# Minibinder design review: Arabidopsis pterin-4-alpha-carbinolamine dehydratase 2

The target is mitochondrial pterin-4-alpha-carbinolamine dehydratase 2 from Arabidopsis thaliana.

Target sequence: VHWTSKMSTDSVRSSTTGGSASGARTFCSLADLSTKKCVPCNAKDLRAMTEQSAQDLLQKVAGWDLANDNDTLKLHRSWRVKSFTKGLDFFQRVADIAESEGHHPDLHLVGWNNVKIEIWTHAIGGLTENDFILAAKINELQVEDLLRKKKVAK

Starting binder sequence: GRIERFVREAVRRRRPGVLVVRRGREVMEINVLMRRRPSGSGLYPVIILVYSPPFELSIIPANDPEEVIDRFLQIHRRRIRELEQ

Backbone model:
């Protein structure tokens, strides 16, 4: 698959400082989730959210929905991109965030121009704050140039 | 079945590989590869599925071999079962 070689080491070479991204977890009761840092998967207090807690946090990540897939609660969002290559560009931008955070989503490109991203924490079979932090960071991406314009007519 | 065995062996043995399964017009390509972590040394597995028709590309990275296997099989369980019947 030539897309995989295009996304390999050369195109994702990053000058970000490795290993030193351990900045203190920012406490902010009302802060934008996009400013937080994902915690490692092996943190001893990592627990699945209740559906009610997930619904409360969902309000902070516009455009995402909850889905119950095979008894696993997941976040998901879809976008319509201008073309297949724009979809791959979108995925590259998401991958950069995910690798920096150490938390990875599932990425789907369906029907050439339908991007679907699903986020959940496999280790616990559900959702954690990390999933919402990742969703918020994805929302901060400037991807308008990749997306098909919605029909705005009423 | 053979799809599950391929994925488990490719990931666990850290051997990149490709499996292509065809049934009529259906084509599923499963590519298992290892990527270098941006923050340090070491490799992590990624499973890439390309399926048609209709076209679908799925990319499932994980920090841990067993996680990537389980996520892939859970997400695509129905499709895998149908192609192996």
């Amino acid at each position: 698959v030539h897309w995989t070689s295009k996304m390999s080491t050369d195109s994702v070479r990053s000058s970000t400082t490795g290993g030193s991204a351990s900045g203190a977890r920012t406490f902010c009761s009302l802060a934008d989730l996009s400013t937080k840092k994902c915690v490692p998967c092996n943190a001893k207090d990592l627990r699945a959210m209740t559906e009610q807690s997930a619904q409360d946090l969902l309000q902070k990540v516009a455009g995402w929905d909850l889905a119950n897939d095979n008894d696993t609660l997941k976040l998901h969002r879809s976008w319509r991109v201008k073309s297949f290559t724009k979809g791959l560009d979108f995925f590259q931008r998401v991958a950069d965030i995910a690798e920096s955070e150490g938390h990875h989503p599932d990425l789907h490109l369906v029907g050439w121009n339908n991007v679907k991203i699903e986020i959940w924490t496999h280790a616990i079979g559900g959702l954690t704050e990390n999933d919402f932090i990742l969703a918020a960071k994805i929302n901060e991406l400037q991807v308008e140039d990749l997306l098909r314009k919605k029909k705005v007519a009423k | 079945g053979r799809i599950e065995r391929f994925v488990r062996e490719a990931v666990r043995r850290r051997r990149p590989g490709v499996l292509v399964v065809r049934r009529g017009r259906e084509v599923m390509e499963i590519n298992v590869l290892m990527r270098r972590r941006p923050s340090g040394s070491g490799l992590y597995p990624v499973i890439i599925l390309v399926y048609s028709p209709p076209f679908e590309l799925s990319i499932i990275p994980a920090n841990d071999p067993e996680e990537v296997i389980d996520r892939f099989l859970q997400i695509h369980r129905r499709r895998i079962r149908e192609l192996e019947q």

All structures here are predicted, and every binding outcome is computed from their interfaces rather than measured.

## Design 1: N31P

N31P, in the binder's second strand, is predicted to impair binding relative to the starting design. Asn31 only grazes target Thr4, yet the proline variant cannot be placed reliably on the target. Proline lacks a backbone NH and fits poorly within sheets, so the cost probably lies in the binder's fold. The starting design remains the running best.

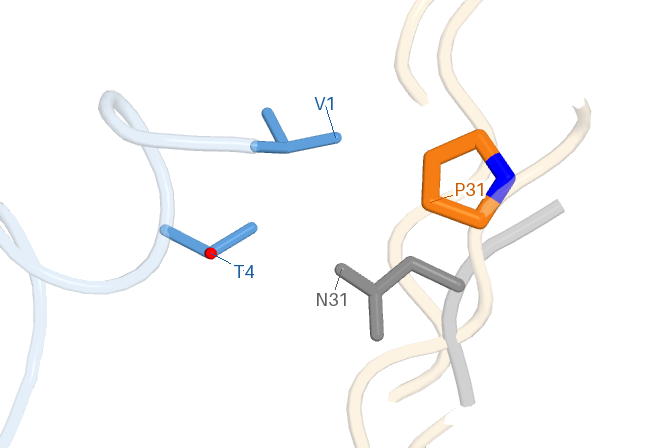
N31P laid onto the earlier pose, with the old side chain in gray, the new one in orange and target Val1 and Thr4 in blue. Only one of the repeated predictions is pictured each time, with dashes for its possible hydrogen bonds; some don't hold up in repeat predictions, and the text doesn't count them.

## Design 2: F55Y and L57Y

With F55Y and L57Y, the design is expected to be a weaker binder. Binder Phe55, in a loop, rests against target Phe84 and Trp112, while Leu57, in the binder's fourth strand, lies against target Leu109. Their backbones hydrogen-bond to target Gly111 and Leu109, respectively. The variant's binding mode is uncertain. This greasy patch may not accept hydroxyls or extra bulk, though neither change can be singled out. Both are dropped.

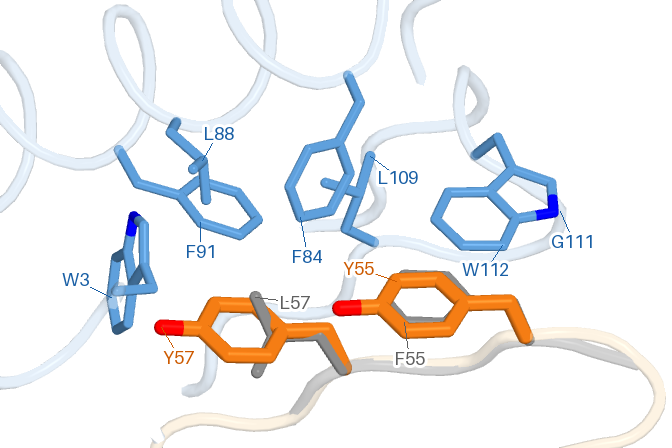
F55Y and L57Y superimposed on the earlier pose, near target Phe84, Leu88, Phe91, Leu109 and Trp112.

## Design 3: F55V and E56R

The pairing of F55V and E56R is predicted to be deleterious and is not kept. No dependable complex emerges. Valine may be too short to replace the binder's Phe55 ring against target Phe84 and Trp112. However, arginine also reverses the charge of binder Glu56, which lies against target Val110, and either change could be responsible.

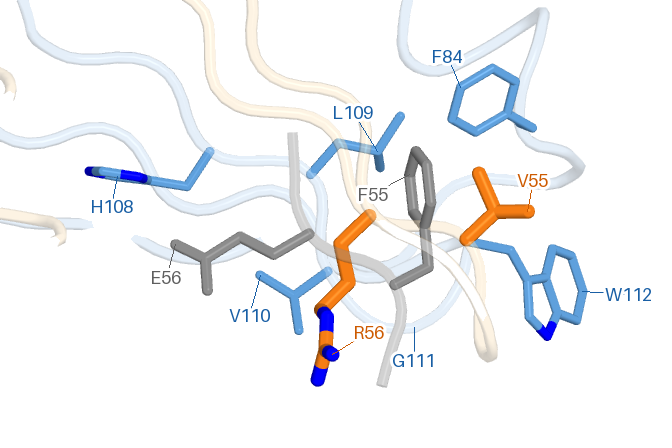
F55V and E56R beside target Phe84, Val110, Gly111 and Trp112.

## Design 4: L57N

L57N is predicted to impair binding. Binder Leu57 offers target Leu109 both a backbone hydrogen bond and nonpolar contact, whereas the asparagine variant has no trustworthy placement. The side chains are similar in size, which suggests that the trouble is a polar amide in hydrophobic surroundings. Leucine stays.

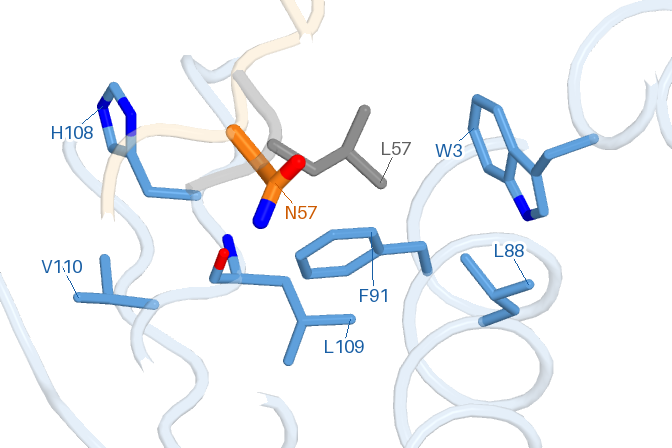
L57N overlaid on the earlier pose, among target Trp3, Leu88, Phe91 and Leu109.

## Design 5: E67R

E67R, in the binder's second helix, is expected to give a weaker binder. Glu67 sits against target His122, but the variant's position is too uncertain to assign contacts to arginine. A longer, positive side chain may be a poor neighbor for that histidine. The starting design is still the running best.

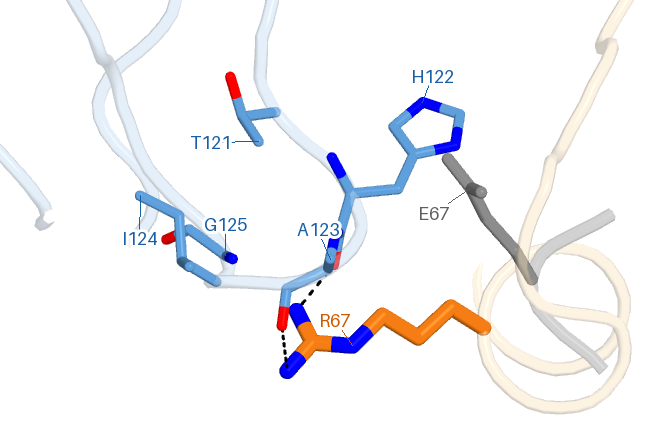
E67R beside the target segment from Thr121 to Gly125, including His122.

## Design 6: M28L and P61A

Together, M28L and P61A are predicted to improve binding greatly. Binder position 28, in the second strand, makes no consistent target contact as either residue. At position 61, in the fourth strand, alanine meets target His104 as proline does, while binder Asn63 loses its hydrogen bond to the backbone of target Gly102.

These contacts do not explain the gain. Removing proline may let the strand settle better against the target, but this design alone cannot separate the changes. Both enter the running best.

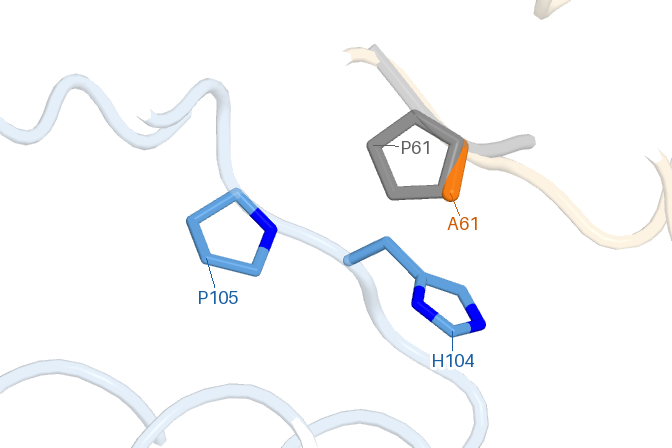
P61A next to target His104 and Pro105.

## Design 7: L57V

L57V is predicted to be strongly deleterious. Valine keeps the backbone hydrogen bond to target Leu109 but trades leucine's packing against that residue for contact with target Phe84. Hydrophobicity alone appears insufficient: taken with the asparagine result, this suggests that leucine's reach and shape matter as well as its nonpolar character. Binder Leu57 is retained.

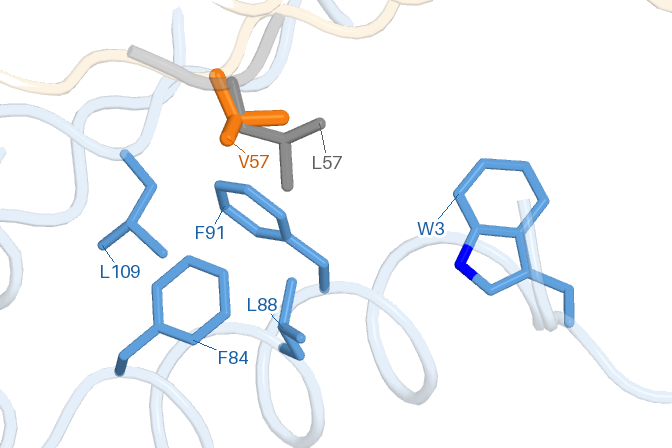
L57V among target Trp3, Phe84, Leu88, Phe91 and Leu109.

## Design 8: I75T

The I75T design is expected to be a stronger binder and becomes the running best. Ile75, in the binder's second helix, presses against target Asp106, whereas threonine only skims target Asp106 and His108. A smaller, polar residue plausibly suits this spot better than a hydrocarbon crowding a carboxylate, especially one that forms a salt bridge with binder Arg71.

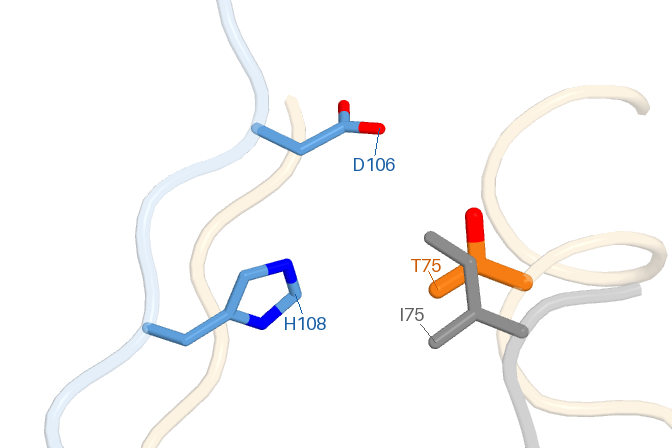
I75T facing target Asp106 and His108.

## Design 9: A62L

A62L is predicted to impair binding severely. Ala62, at the end of the binder's fourth strand, makes only glancing contact with target His104, and with leucine the complex is no longer modelled with confidence. There may simply be no room for a larger side chain, and alanine stays.

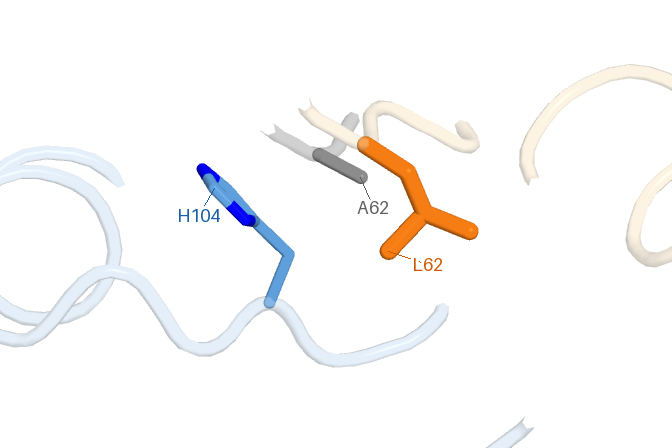
A62L beside target His104.

## Design 10: I59V and I60F

The combination of I59V and I60F is predicted to be neutral. In the binder's fourth strand, Val59 preserves isoleucine's contacts with target Phe91 and Leu107, including the backbone hydrogen bond to Leu107, and adds target Trp3. Binder Phe60 lies against target Asp106, as Ile60 does. Binder Leu57, however, loses its packing against target Leu109. The changes may each be tolerated or may offset each other, and neither is carried forward.

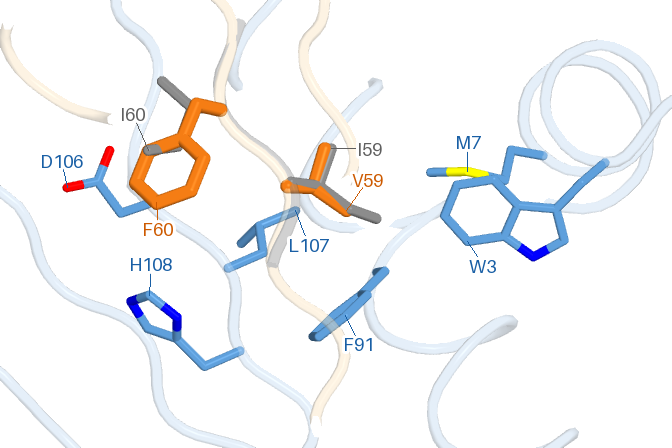
I59V and I60F with target Trp3, Phe91, Asp106 and Leu107.

## Design 11: R77F

R77F leaves predicted binding essentially unchanged. Arg77, in the binder's second helix, touches Asn70 in a target loop, while phenylalanine finds no lasting partner. That contact appears to contribute little in this setting. The running best keeps arginine.

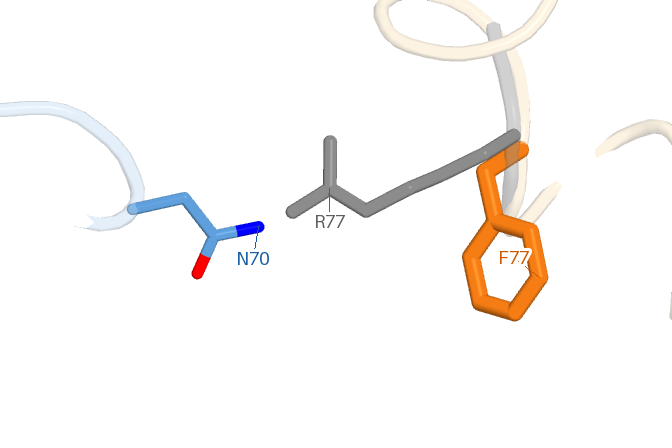
R77F near target Asn70.

## Design 12: S39D

S39D is predicted to be beneficial and joins the running best. Neither serine nor aspartate at this binder loop position engages the target consistently. Elsewhere, binder Arg77 gains a hydrogen bond to target Asn70, but the link to the change is unclear. Aspartate might steady the loop or offset the charge of the binder arginines just before it.

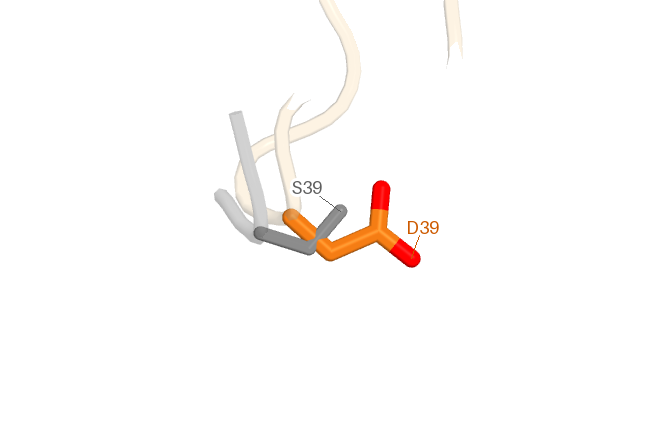
S39D in the binder, with no target residue close enough to draw.

## Design 13: N63S

With N63S, the design is expected to be a much weaker binder. Asn63, in the loop after the binder's fourth strand, brushes target Gly102 and His104, and serine holds no regular contact. The penalty is larger than such light contacts would suggest, so asparagine may also shape the turn into the second helix. It is retained.

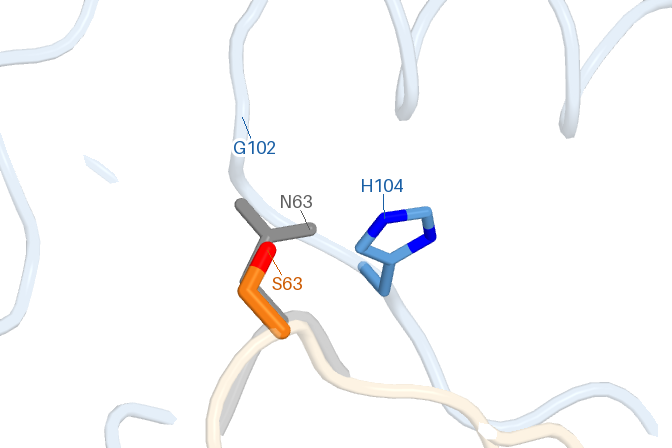
N63S near target Gly102 and His104.

## Design 14: A61P

A61P, which restores the starting residue, is predicted to be strongly deleterious. Either residue touches target His104. With proline, binder Glu56 gains contact with target Val110, and binder Asn63 and Arg71 gain hydrogen bonds to the backbones of target Gly102 and Pro105, respectively. However, target Glu99 loses its salt bridge with binder Arg35 and its hydrogen bond with binder Tyr44, which also leaves target His104.

Proline seems to shift the binder away from more valuable interactions. Because binder Leu28 is still present, this reversal shows that Ala61 matters to the prediction in its own right. Alanine stays.

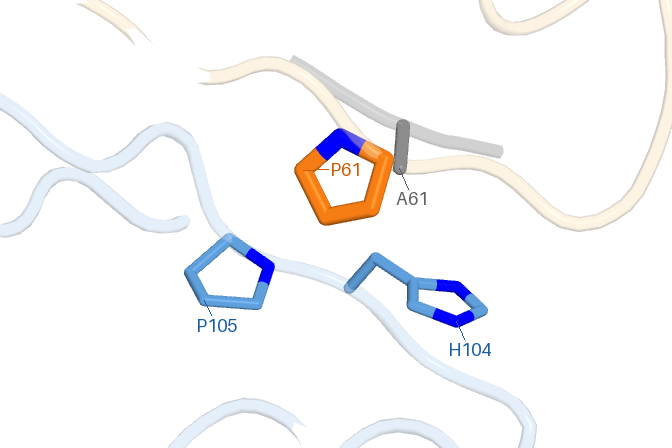
A61P beside target His104 and Pro105.

## Design 15: E67Q

E67Q is predicted to impair binding and is set aside. Glutamine lies against target His122 as glutamate does, and contacts appear between binder Arg35 and target Met7, and between binder Ile48 and target Trp3 and Thr4. Glutamine keeps the shape but removes the charge. Since arginine also fares worse here, the negative charge is probably what counts.

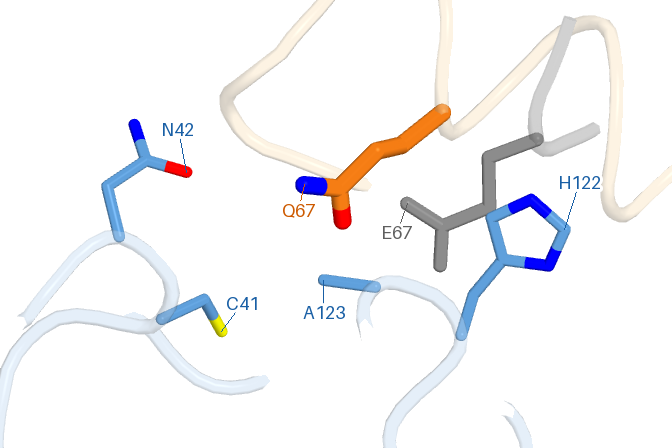
E67Q with target Cys41, Asn42, His122 and Ala123.

## Design 16: P45I and L49I

A much weaker binder is expected from P45I and L49I. Both lie in the binder's third strand, without persistent target contact before or after. Even so, binder Phe55 parts from target Trp112, binder Ile60 parts from target Asp106, and binder Arg77 loses its hydrogen bond to target Asn70, while binder Glu56 gains contact with target Val110. One or both changes may reshape the sheet that supports the interface. Neither is kept.

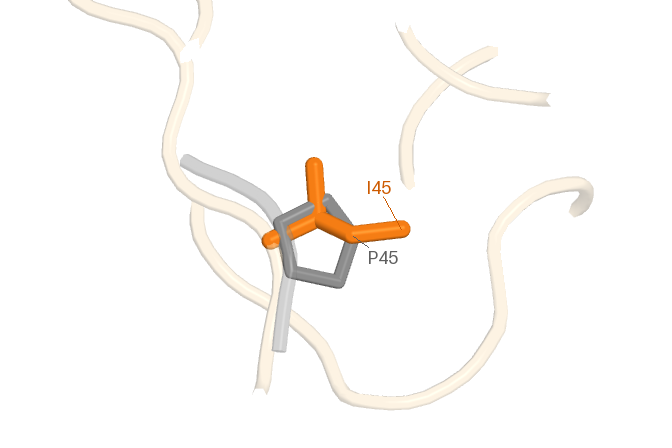
P45I in the binder, with no target residue near enough to show.

## Design 17: I59Y

I59Y is predicted to be deleterious. The backbone hydrogen bond to target Leu107 survives, but tyrosine gives up isoleucine's contact with target Phe91 and lies against target Trp3, Met7 and Leu107. Binder Glu29, Asn31 and Ile48 also gain contacts near the target's N-terminus, while binder Leu57 loses its packing against target Leu109 and binder Arg77 its hydrogen bond to target Asn70.

Given that valine appears in a neutral pair, a compact, beta-branched residue probably fits this site better than a long aromatic one. Isoleucine remains.

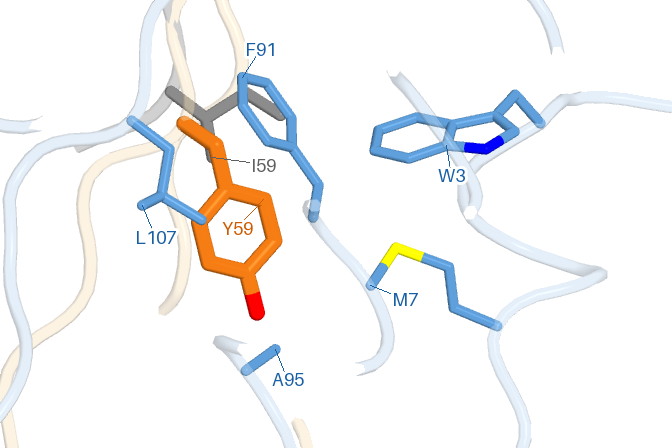
I59Y among target Trp3, Met7, Phe91, Ala95 and Leu107.

## Design 18: R71F

R71F is predicted to impair binding sharply. From the binder's second helix, Arg71 forms a salt bridge with target Asp106, hydrogen-bonds to the backbone of target His104 and rests against target Trp120 and His122. The variant yields no convincing docked arrangement. Phenylalanine can supply neither the charge nor the hydrogen bond, which likely explains the loss, and arginine is kept.

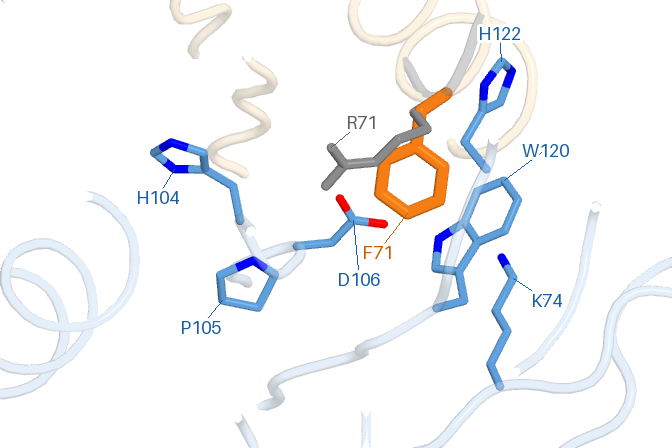
R71F laid onto the earlier pose, near target His104, Asp106, Trp120 and His122.

## Design 19: R35W and E56V

The design with R35W and E56V is expected to be a far weaker binder. In the binder's second strand, tryptophan forfeits the Arg35 salt bridge to target Glu99 and gains no stable contact. Binder position 56 stays marginal, skimming target Leu109 and Val110 but no longer His108. Binder Tyr44 and Ala61 both lose their packing against target His104. The lost salt bridge is a plausible cause, although the changes are not tested separately. Both are dropped.

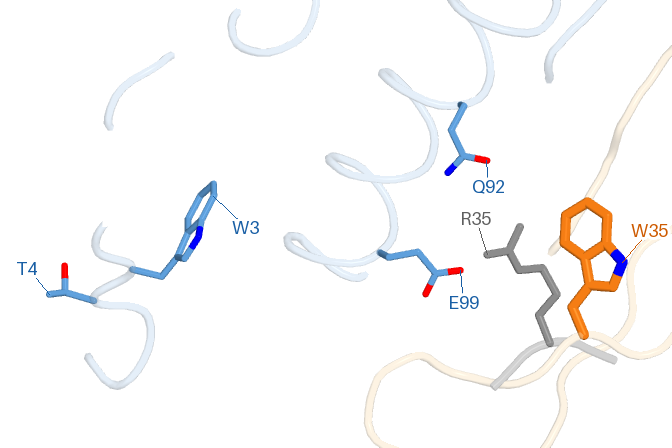
R35W with target Trp3, Thr4, Gln92 and Glu99.

## M28L, S39D, P61A and I75T together

The overall best is design 12, which carries M28L, S39D, P61A and I75T. It is expected to be a much stronger binder than the starting design, and its interface is modelled with confidence.

Final binder sequence: GRIERFVREAVRRRRPGVLVVRRGREVLEINVLMRRRPDGSGLYPVIILVYSPPFELSIIAANDPEEVIDRFLQTHRRRIRELEQ

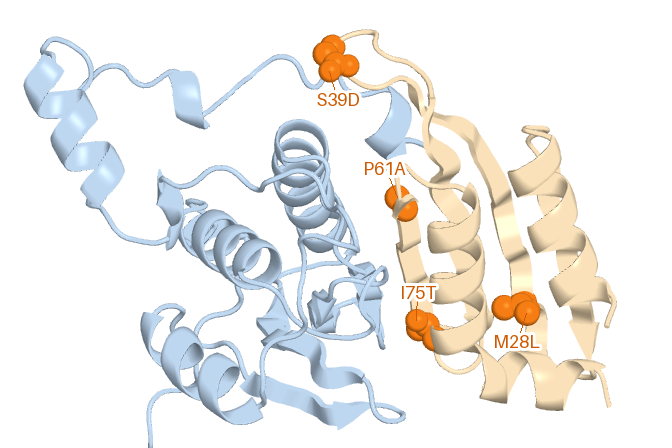
The final complex, with the target in pale blue, the binder in pale orange and the side chains changed from the start as orange spheres.

## What this target wants from a binder

The predictions favor a binder strand and adjoining loop that pair with the backbone of target Leu107, Leu109 and Gly111 and present well-fitted nonpolar side chains. On the binder, that means leucine at 57, a compact branched residue at 59 and probably phenylalanine at 55, although that position is changed only in pairs. Near target His104, they favor alanine at binder positions 61 and 62, followed by Asn63.

Around this strand, the preferred chemistry is polar. Binder Arg71 pairs with target Asp106, acidic binder Glu67 sits by target His122, and binder Arg35 and Tyr44 hold target Glu99. Threonine is favored over isoleucine at binder position 75, and aspartate over serine at 39, apparently through an indirect effect. Binder Arg77 seems replaceable, and the contribution of binder Leu28 is unresolved.

The predictions argue against proline at binder positions 31 and 61, a shorter or polar residue at 57, tyrosine at 59, bulk at 62, serine at 63, and removing the charge at 67 or 71. They also counsel caution with the supporting third strand and with trading established interactions for new ones, since added contacts with the target's N-terminus do not bring stronger predicted binding here.